# Editing a minibinder against a small CPxCG-related zinc finger protein

The target is a small CPxCG-related zinc finger protein from Haladaptatus pallidirubidus.

Target sequence: MTCPDCGEERLSFVVPSELREDVPGEPISVLLCPHCLQLEPVEDPNTEFTDFTTLSDALPKDEDTAAAMALAAALLSSLALHRQHIDALLDRVEAAGVDPLLVLDRLADDPELEPNFDIESRRRQLLQLRE

Starting minibinder: NNYEREILEAIMLEMLSNVLIKYINQAIKKLKDDEEALERLKAIRKKVKSTDDLEEVKDLREKLIAILRKYGLEGVEPIKKAV

Here is the predicted structure of the unmutated complex.
Amino acid sequence: MTCPDCGEERLSFVVPSELREDVPGEPISVLLCPHCLQLEPVEDPNTEFTDFTTLSDALPKDEDTAAAMALAAALLSSLALHRQHIDALLDRVEAAGVDPLLVLDRLADDPELEPNFDIESRRRQLLQLRE
Amino acid sequence: NNYEREILEAIMLEMLSNVLIKYINQAIKKLKDDEEALERLKAIRKKVKSTDDLEEVKDLREKLIAILRKYGLEGVEPIKKAV
């Protein structure tokens, strides 16, 4: 399915059941653009689903931790709107022993990603909000 | 109160900025051979991504609209209707 923001092909992912309440709308699955991180909830079960760890080498190797981190990063396009959802997802990343701010630094340096927001700016805002 | 106002302004800033960047990126792809236009669009994009001032983003919106109209590109109406 083509990304409405950048025209690249979006990937389908199943949201791990324990993360569903932490994603706005509580979707079963999502379309996520591997280029710009545009995120859209979907209900179509007929799509082949991909592993969140394939989005970027910067993501954690554990698939559920990678899902939480990728979803949090995508939601940063609207940090003020989705603050509580993002906090919950990052808490799960931290609970798995992963520093989400370090992952964001690595995502900001990933040349395959061109988000429609400044990851570094959102990282600074997260640092202030989570203190 | 001030807290609620600051949150609403942050949300409005994010919504407007996201819409502007979408149409800037679209315009850059369509004008890839016009170096002057690309330079202006990239400068606007850089400022939109770096500012936390809603009024500055509104000024950048007007600059983008002028460019979109000059080159007959899409986006003027959705950008005007954002927030």

All structures here, and every gain or loss in binding, are computed predictions that no experiment has checked.

Round 1. The edits are A10G+E14M+K22F. Binder Glu14 lies against target Ser78, Leu79 and Ala80, hydrogen bonding to the backbone of the last two. Binder Ala10 grazes target Ala80, and binder Lys22 grazes target Pro4 and Asp5. The set is predicted to be very harmful, with no reliable placement of the binder. Methionine cannot replace those hydrogen bonds, and glycine may also loosen the binder's first helix.

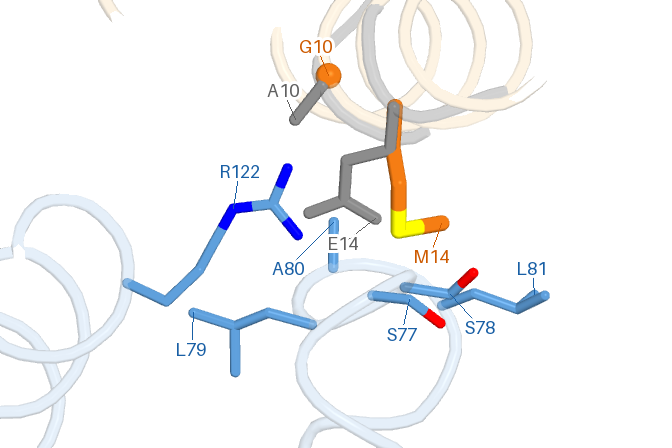
E14M and A10G, laid onto the earlier pose near target Ser78, Leu79 and Ala80, with old side chains gray, new ones orange and target residues blue. These views use one predicted model apiece and draw its polar contacts as dashes; some don't hold up in repeat predictions, and the text doesn't count them.

Round 2. I11W+E14Q alters Glu14 together with binder Ile11, which rests against target Ala80 and Leu81. The pair is predicted to be very harmful, and the binding position becomes uncertain. Glutamine keeps glutamate's length but lacks its charge, while tryptophan may be too bulky for the contact. Either could be responsible.

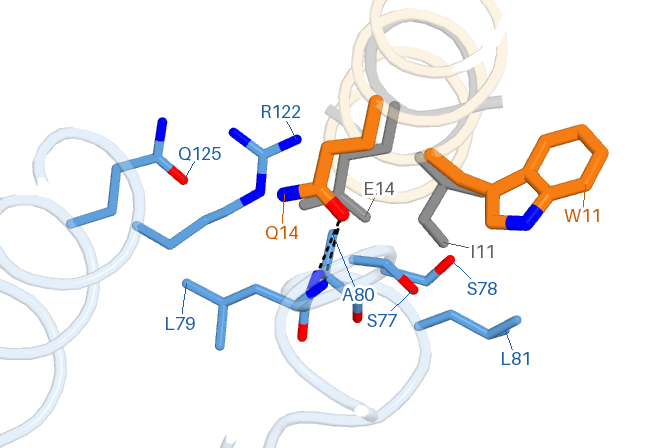
E14Q and I11W beside target Leu79, Ala80 and Leu81.

Round 3. E14D+N18S+K49R shortens binder Glu14 and changes two other contacts. Binder Asn18 hydrogen bonds to the backbone of target Ser77. Binder Lys49 does the same with target Pro115 and touches target Phe117. Large harm is predicted, and no dependable complex emerges. Aspartate retains the charge but may not reach the target backbone, though the other edits cloud that reading.

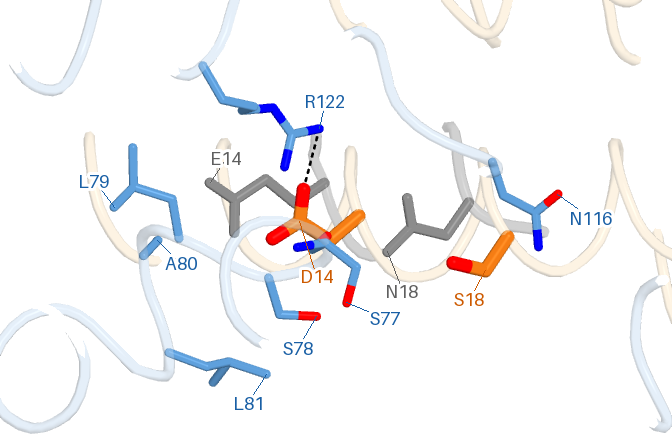
E14D and N18S near target Ser77, Leu79 and Ala80.

Round 4. A10V+E14R+K22E replaces the binder's lightly engaged Ala10 and Lys22, along with its backbone-bonded Glu14. This is predicted to be very harmful, leaving the binder without a convincing position. Arginine donates hydrogen bonds where glutamate accepts them, and binder Glu22 could be repelled by target Asp5.

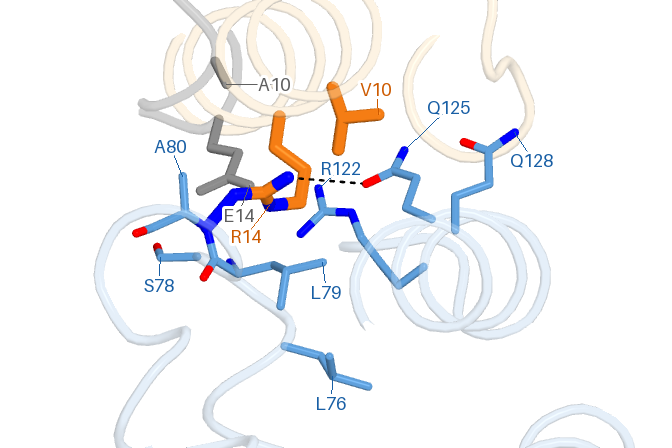
E14R and A10V near target Leu79, Ala80 and Arg122.

Round 5. A10M+S50K lengthens binder Ala10, which only brushes target Ala80, and binder Ser50, which has no lasting contact. The pair is predicted to be very helpful and becomes the working design. Binder Met10 reaches target Ala80 and Leu129, and binder Lys50 forms a salt bridge with target Asp118. Binder Ile7 also meets target Arg83, while binder Lys29 loses its hydrogen bond to the backbone of target Cys6. Added nonpolar contact and charge pairing may both contribute.

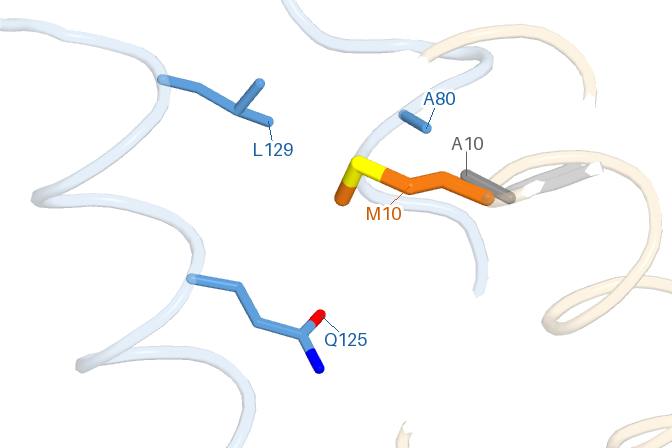
A10M with target Ala80, Gln125 and Leu129.

Round 6. Y3D+E14R+K50R changes binder Tyr3, which skims target Arg83, along with binder Glu14 and the salt-bridging Lys50. The set is predicted to be very harmful, and the complex cannot be modelled reliably. Arginine preserves the charge at binder position 50, so the reversal at position 14 is the likelier cause.

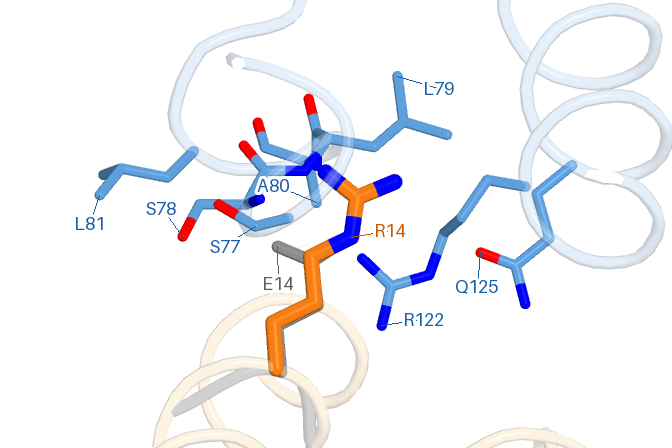
E14R, laid onto the earlier pose, near target Ser78, Leu79 and Ala80.

Round 7. In E14R+N18G+D52L, binder Glu14 is replaced along with Asn18, now hydrogen bonded to target Ser77 and Ser78. Binder Asp52 only grazes target Gln125. The edits are predicted to be very harmful, with no trustworthy arrangement of the chains. Losing two neighboring polar side chains probably leaves this stretch of the target without suitable partners.

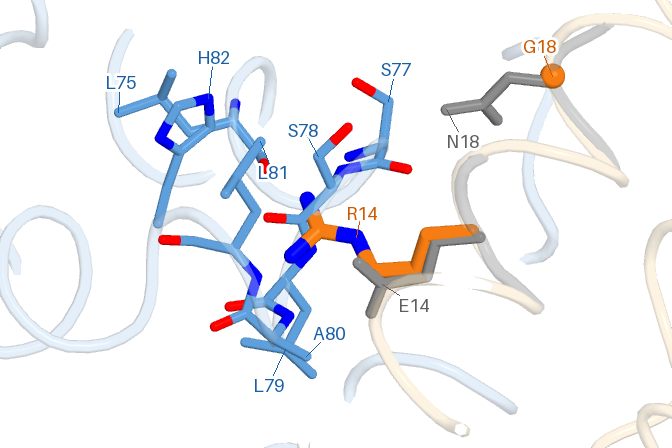
E14R and N18G, laid onto the earlier pose, along target Ser77 to Leu81.

Round 8. I7V+I11L+I21L makes conservative swaps in the binder's first helix. Its Ile7 touches target Arg83, its Ile11 target Ala80 and Leu81, and its Ile21 target Asn116. Together they are predicted to be harmful. Binder Val7 and Leu21 keep their partners, but binder Leu11 and Met10 both lose target Ala80, with Met10 gaining target Gln125. Side-chain shape seems to matter here even when the chemistry stays nonpolar.

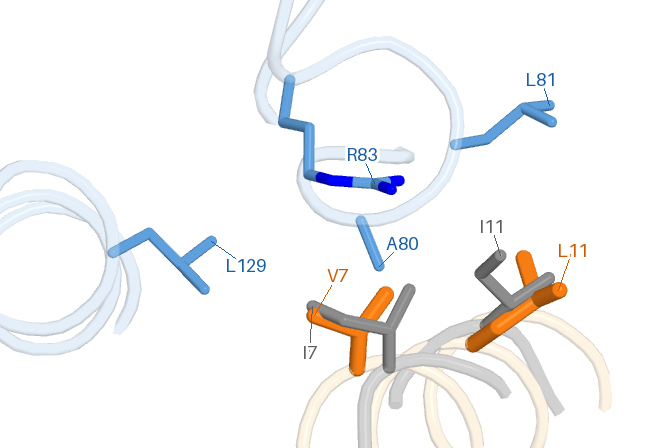
I7V and I11L with target Ala80, Leu81 and Arg83.

Round 9. I7E+N18Y+D52E replaces binder Ile7, which lies against target Arg83, binder Asn18, bonded to target Ser77 and Ser78, and binder Asp52, near target Gln125. The combination is predicted to be helpful and is carried forward. Binder Tyr18 hydrogen bonds to target Asp5 and also contacts target Ser77, Asn116 and Phe117. Binder Glu52 and Lys22 form salt bridges with target Arg124 and Asp5, respectively, and binder Glu14 meets target Arg122. Binder Glu7 makes little contact, and binder Met10 and Lys49 give up target Leu129 and Pro115, respectively. The tyrosine plausibly helps by spanning several segments of the target, although it does not arrive alone.

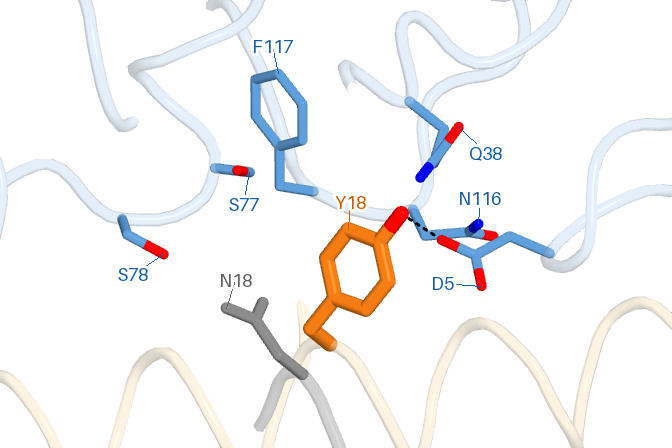
N18Y among target Asp5, Ser77, Asn116 and Phe117.

Round 10. E14F+K50R changes binder Glu14, set between target residues 78 to 80 and Arg122, and binder Lys50, which now only brushes target Ser121. The predicted harm is large, and the binder finds no reliable position. A phenyl ring offers neither a negative charge nor an oxygen to accept hydrogen bonds, which probably explains the loss.

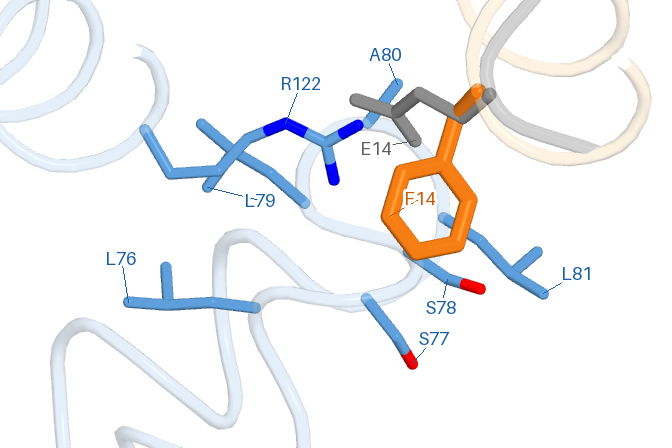
E14F, laid onto the earlier pose, near target Leu79, Ala80 and Arg122.

Round 11. I11M+E14N+K49Y alters binder Ile11 and Glu14, both beside target Ala80. It also replaces binder Lys49, which touches target Asp118 and hydrogen bonds through its backbone to target Ser121. The set is predicted to be very harmful. Yet binder Met11 keeps its contacts, and binder Asn14 still bonds to the backbone of target Leu79 and Ala80, adding bonds to target Arg122 and Gln125. Binder Tyr49 keeps target Asp118 but loses target Ser121. The contacts alone do not explain so large a loss, and the missing charge at position 14 may matter.

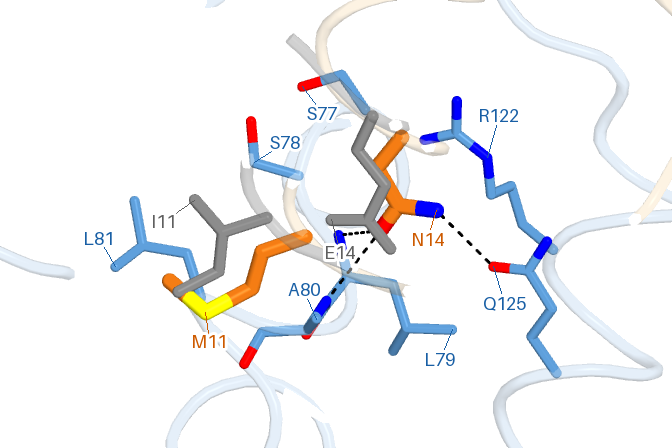
E14N and I11M with target Leu79, Ala80, Leu81 and Arg122.

Round 12. E14F+S17I+K22E replaces binder Glu14, binder Ser17, which grazes target Asn116, and binder Lys22, salt-bridged to target Asp5. These edits are predicted to be very harmful. The binder docks differently, with its Phe14 against target Leu79, Ala80, Gln125 and Leu129, its Ile17 making only faint contact, and its Glu22 away from the target. The new nonpolar contacts apparently cannot make up for the lost hydrogen bonds and salt bridge.

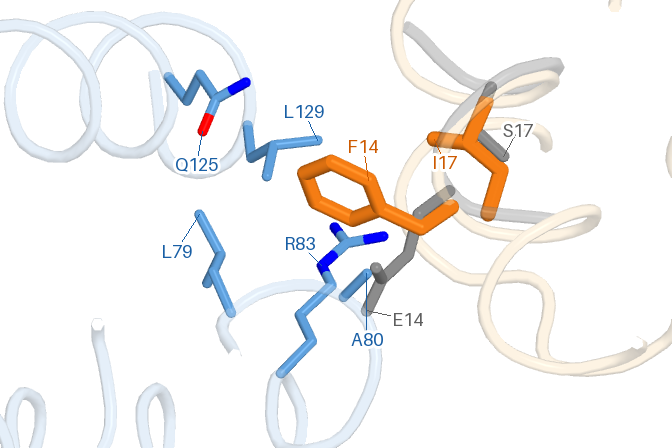
E14F and S17I, with the old binder laid onto the new pose, near target Leu79, Ala80, Gln125 and Leu129.

Round 13. E7I+E14H+R45E restores isoleucine where binder Glu7 brushes target Ala80, replaces binder Glu14, and reverses the charge of binder Arg45, which pairs with target Glu114. The result is predicted to be very harmful, with the docking left unresolved. Histidine lacks glutamate's negative charge, and binder Glu45 may repel its predecessor's partner.

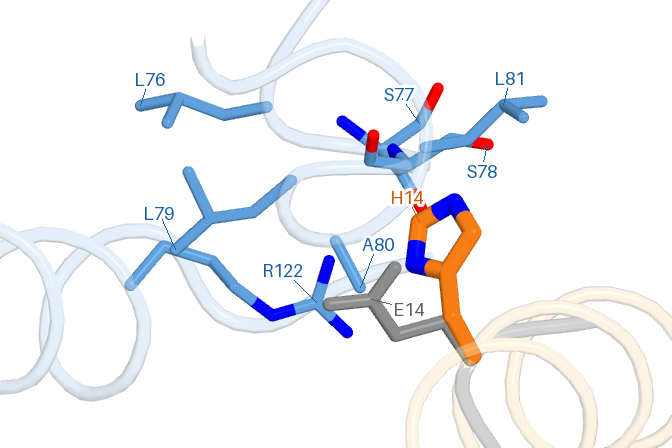
E14H, laid onto the earlier pose, near target Ser78, Leu79 and Ala80.

Round 14. L13H+E14Q+Y18N changes binder Leu13, which has no regular target partner, together with the extensively engaged Glu14 and Tyr18. The trio is predicted to be very harmful. Binder His13 stays off the target, and binder Gln14 keeps the bonds to the backbone of target Leu79 and Ala80. Binder Asn18 returns to target Ser77 and Ser78, while binder Lys22 loses target Asp5. As in round 11, a neutral amide preserves the hydrogen bonds without preserving predicted binding, which again points toward charge.

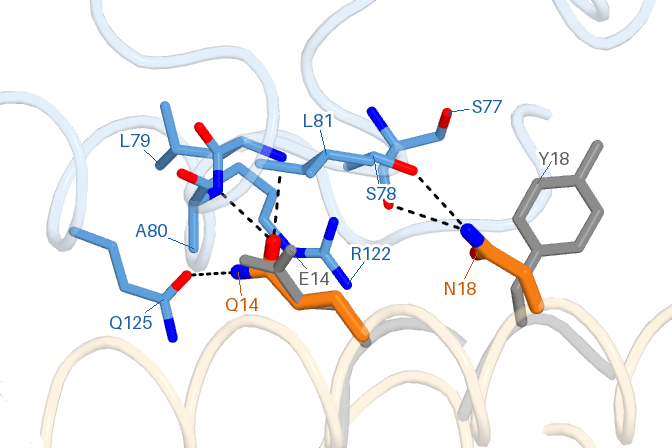
E14Q and Y18N near target Ser77, Leu79, Ala80 and Arg122.

Round 15. Y18N+Q26Y replaces binder Tyr18, hydrogen bonded to target Asp5, and binder Gln26, which skims the same residue. The pair is predicted to be harmful. Binder Asn18 again bonds to target Ser77 and Ser78, binder Tyr26 finds no partner, and binder Lys22 loses its salt bridge. This supports a role for Tyr18 in holding the contacts around target Asp5. The loss is smaller than in round 14, suggesting that E14Q or L13H added to the harm there.

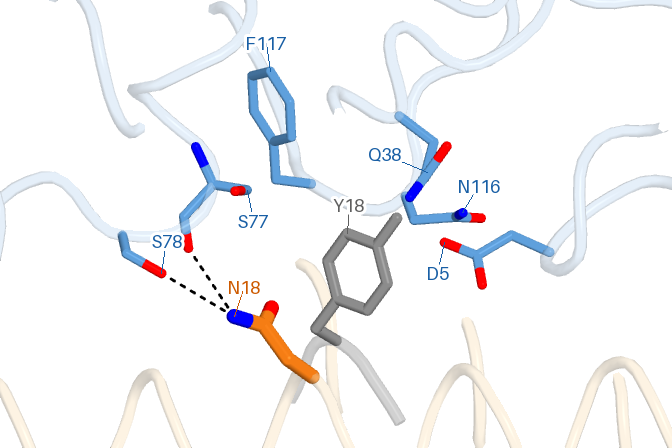
Y18N with target Asp5, Ser77, Ser78 and Asn116.

Round 16. I11V+Y18F+K50N trims binder Ile11, which touches target Ala80 and Leu81, removes the Tyr18 hydroxyl that reaches target Asp5, and replaces the lightly engaged binder Lys50. The set is predicted to be harmful. Binder Val11 loses target Leu81, and binder Asn50 makes no lasting contact. Binder Phe18 stays against target Asp5, Ser77 and Asn116, but loses the hydrogen bond and target Phe117. Both the hydroxyl and isoleucine's extra carbon may be useful.

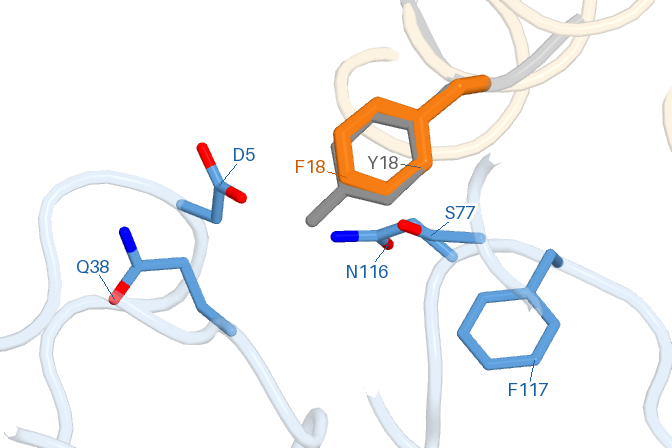
Y18F among target Asp5, Ser77, Asn116 and Phe117.

Round 17. E4S+E9I+K49Q replaces binder Glu4 and Glu9, neither in regular contact with the target, and binder Lys49, which meets target Asp118 and Ser121. The combination is predicted to be helpful and becomes the working design. Binder Ser4 and Ile9 remain off the target, and binder Gln49 keeps the lysine's contacts. Elsewhere, binder Tyr3 settles against target Leu81 and bonds to its backbone, and binder Lys22 gains target Asn116. The benefit may be indirect, perhaps through repositioning of the binder's N-terminal loop.

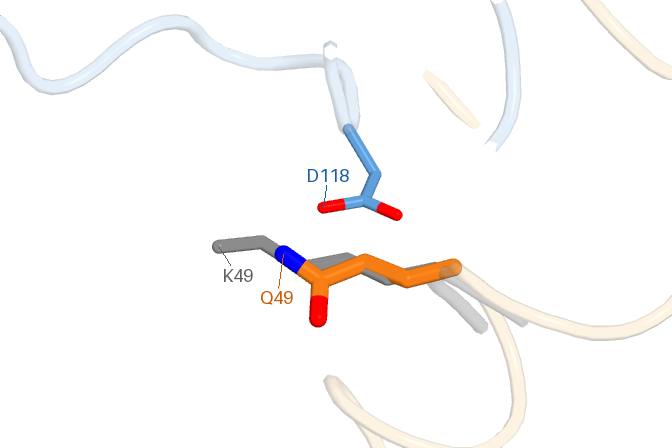
K49Q beside target Asp118.

Round 18. Y18H+R45F changes binder Tyr18, nestled among target Asp5, Ser77, Asn116 and Phe117, and binder Arg45, which now only grazes target Glu114. The pair is predicted to be very harmful, and no credible complex results. Histidine may be too short to span the site as tyrosine does, though R45F could share the blame.

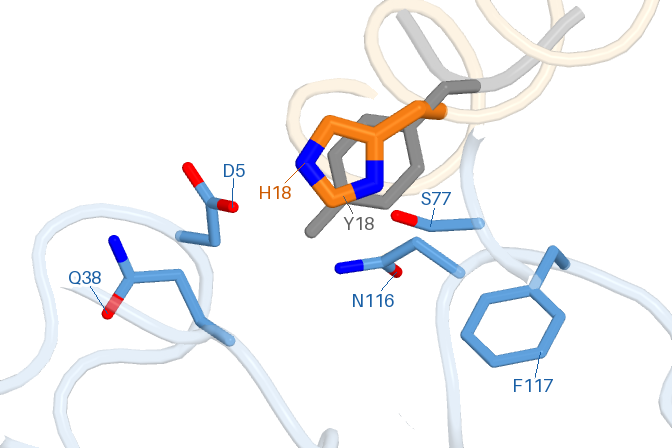
Y18H, laid onto the earlier pose, near target Asp5, Ser77, Asn116 and Phe117.

Round 19. K22H+K29E+E52I removes binder Lys22, which pairs with target Asp5 and touches target Asn116. It also replaces binder Lys29, loosely near target Cys6, His35 and Glu114, and binder Glu52, now just brushing target Gln125. Large harm is predicted. Binder His22 and Ile52 make only faint contact, binder Glu29 has no steady partner, and binder Tyr18 loses target Ser77 and Asn116. Although binder Lys50 regains its salt bridge to target Asp118, removing positive charge near target Asp5 and Glu114 probably costs more.

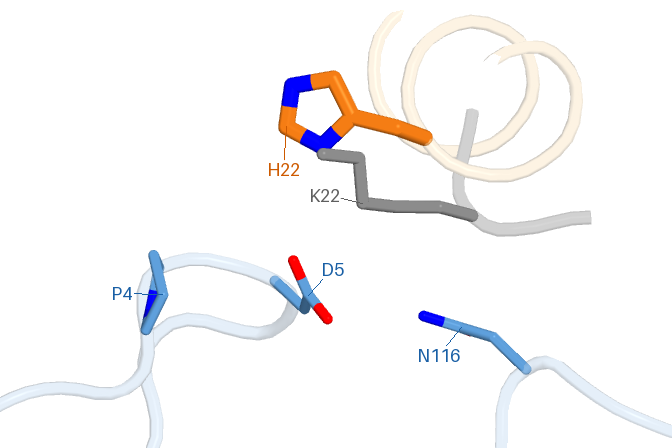
K22H near target Pro4, Asp5 and Asn116.

The best design overall comes from round 17 and carries E4S+I7E+E9I+A10M+N18Y+K49Q+S50K+D52E. It is predicted to bind much better than the starting design, with a confidently modelled interface.

Final sequence: NNYSREELIMIMLEMLSYVLIKYINQAIKKLKDDEEALERLKAIRKKVQKTEDLEEVKDLREKLIAILRKYGLEGVEPIKKAV

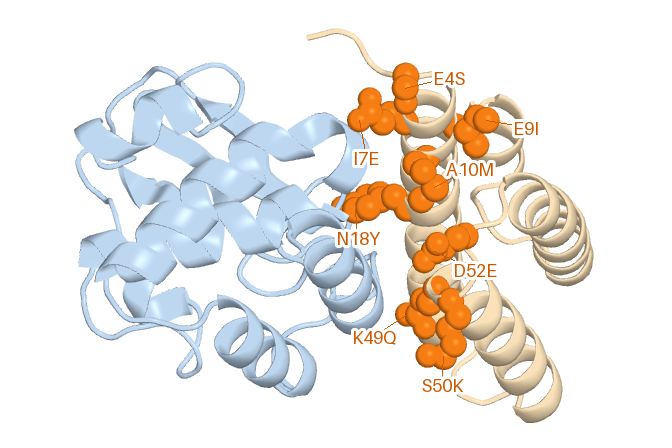
The whole final complex, with the target pale blue, the binder pale orange and side chains that differ from the start as orange spheres.

The predictions favor an interface built on the binder's first helix, above all a glutamate at position 14. It accepts hydrogen bonds from the backbone of target Leu79 and Ala80 and lies beside target Arg122, so both its reach and its charge probably count. Every variant replacing it fares far worse, although each also carries other edits.

At binder position 18, the predictions favor tyrosine, with its ring against target Ser77, Asn116 and Phe117 and its hydroxyl toward target Asp5. Lysine at position 22 suits that same aspartate, and isoleucine at position 11 fits target Ala80 and Leu81. Supporting contacts come from binder Tyr3 at target Leu81, binder Ile21 and Asn25 at target Asn116, binder Gln26 at the backbone of target Asp5, and binder Gln49 at target Asp118 and Ser121. The binder's Met10 and Lys50 bring the largest predicted gain as a pair, though their first contacts do not all persist.

The predictions argue against neutralizing, shortening or reversing binder Glu14, shrinking Tyr18, reshaping Ile11, or removing the positive charge that faces target Asp5.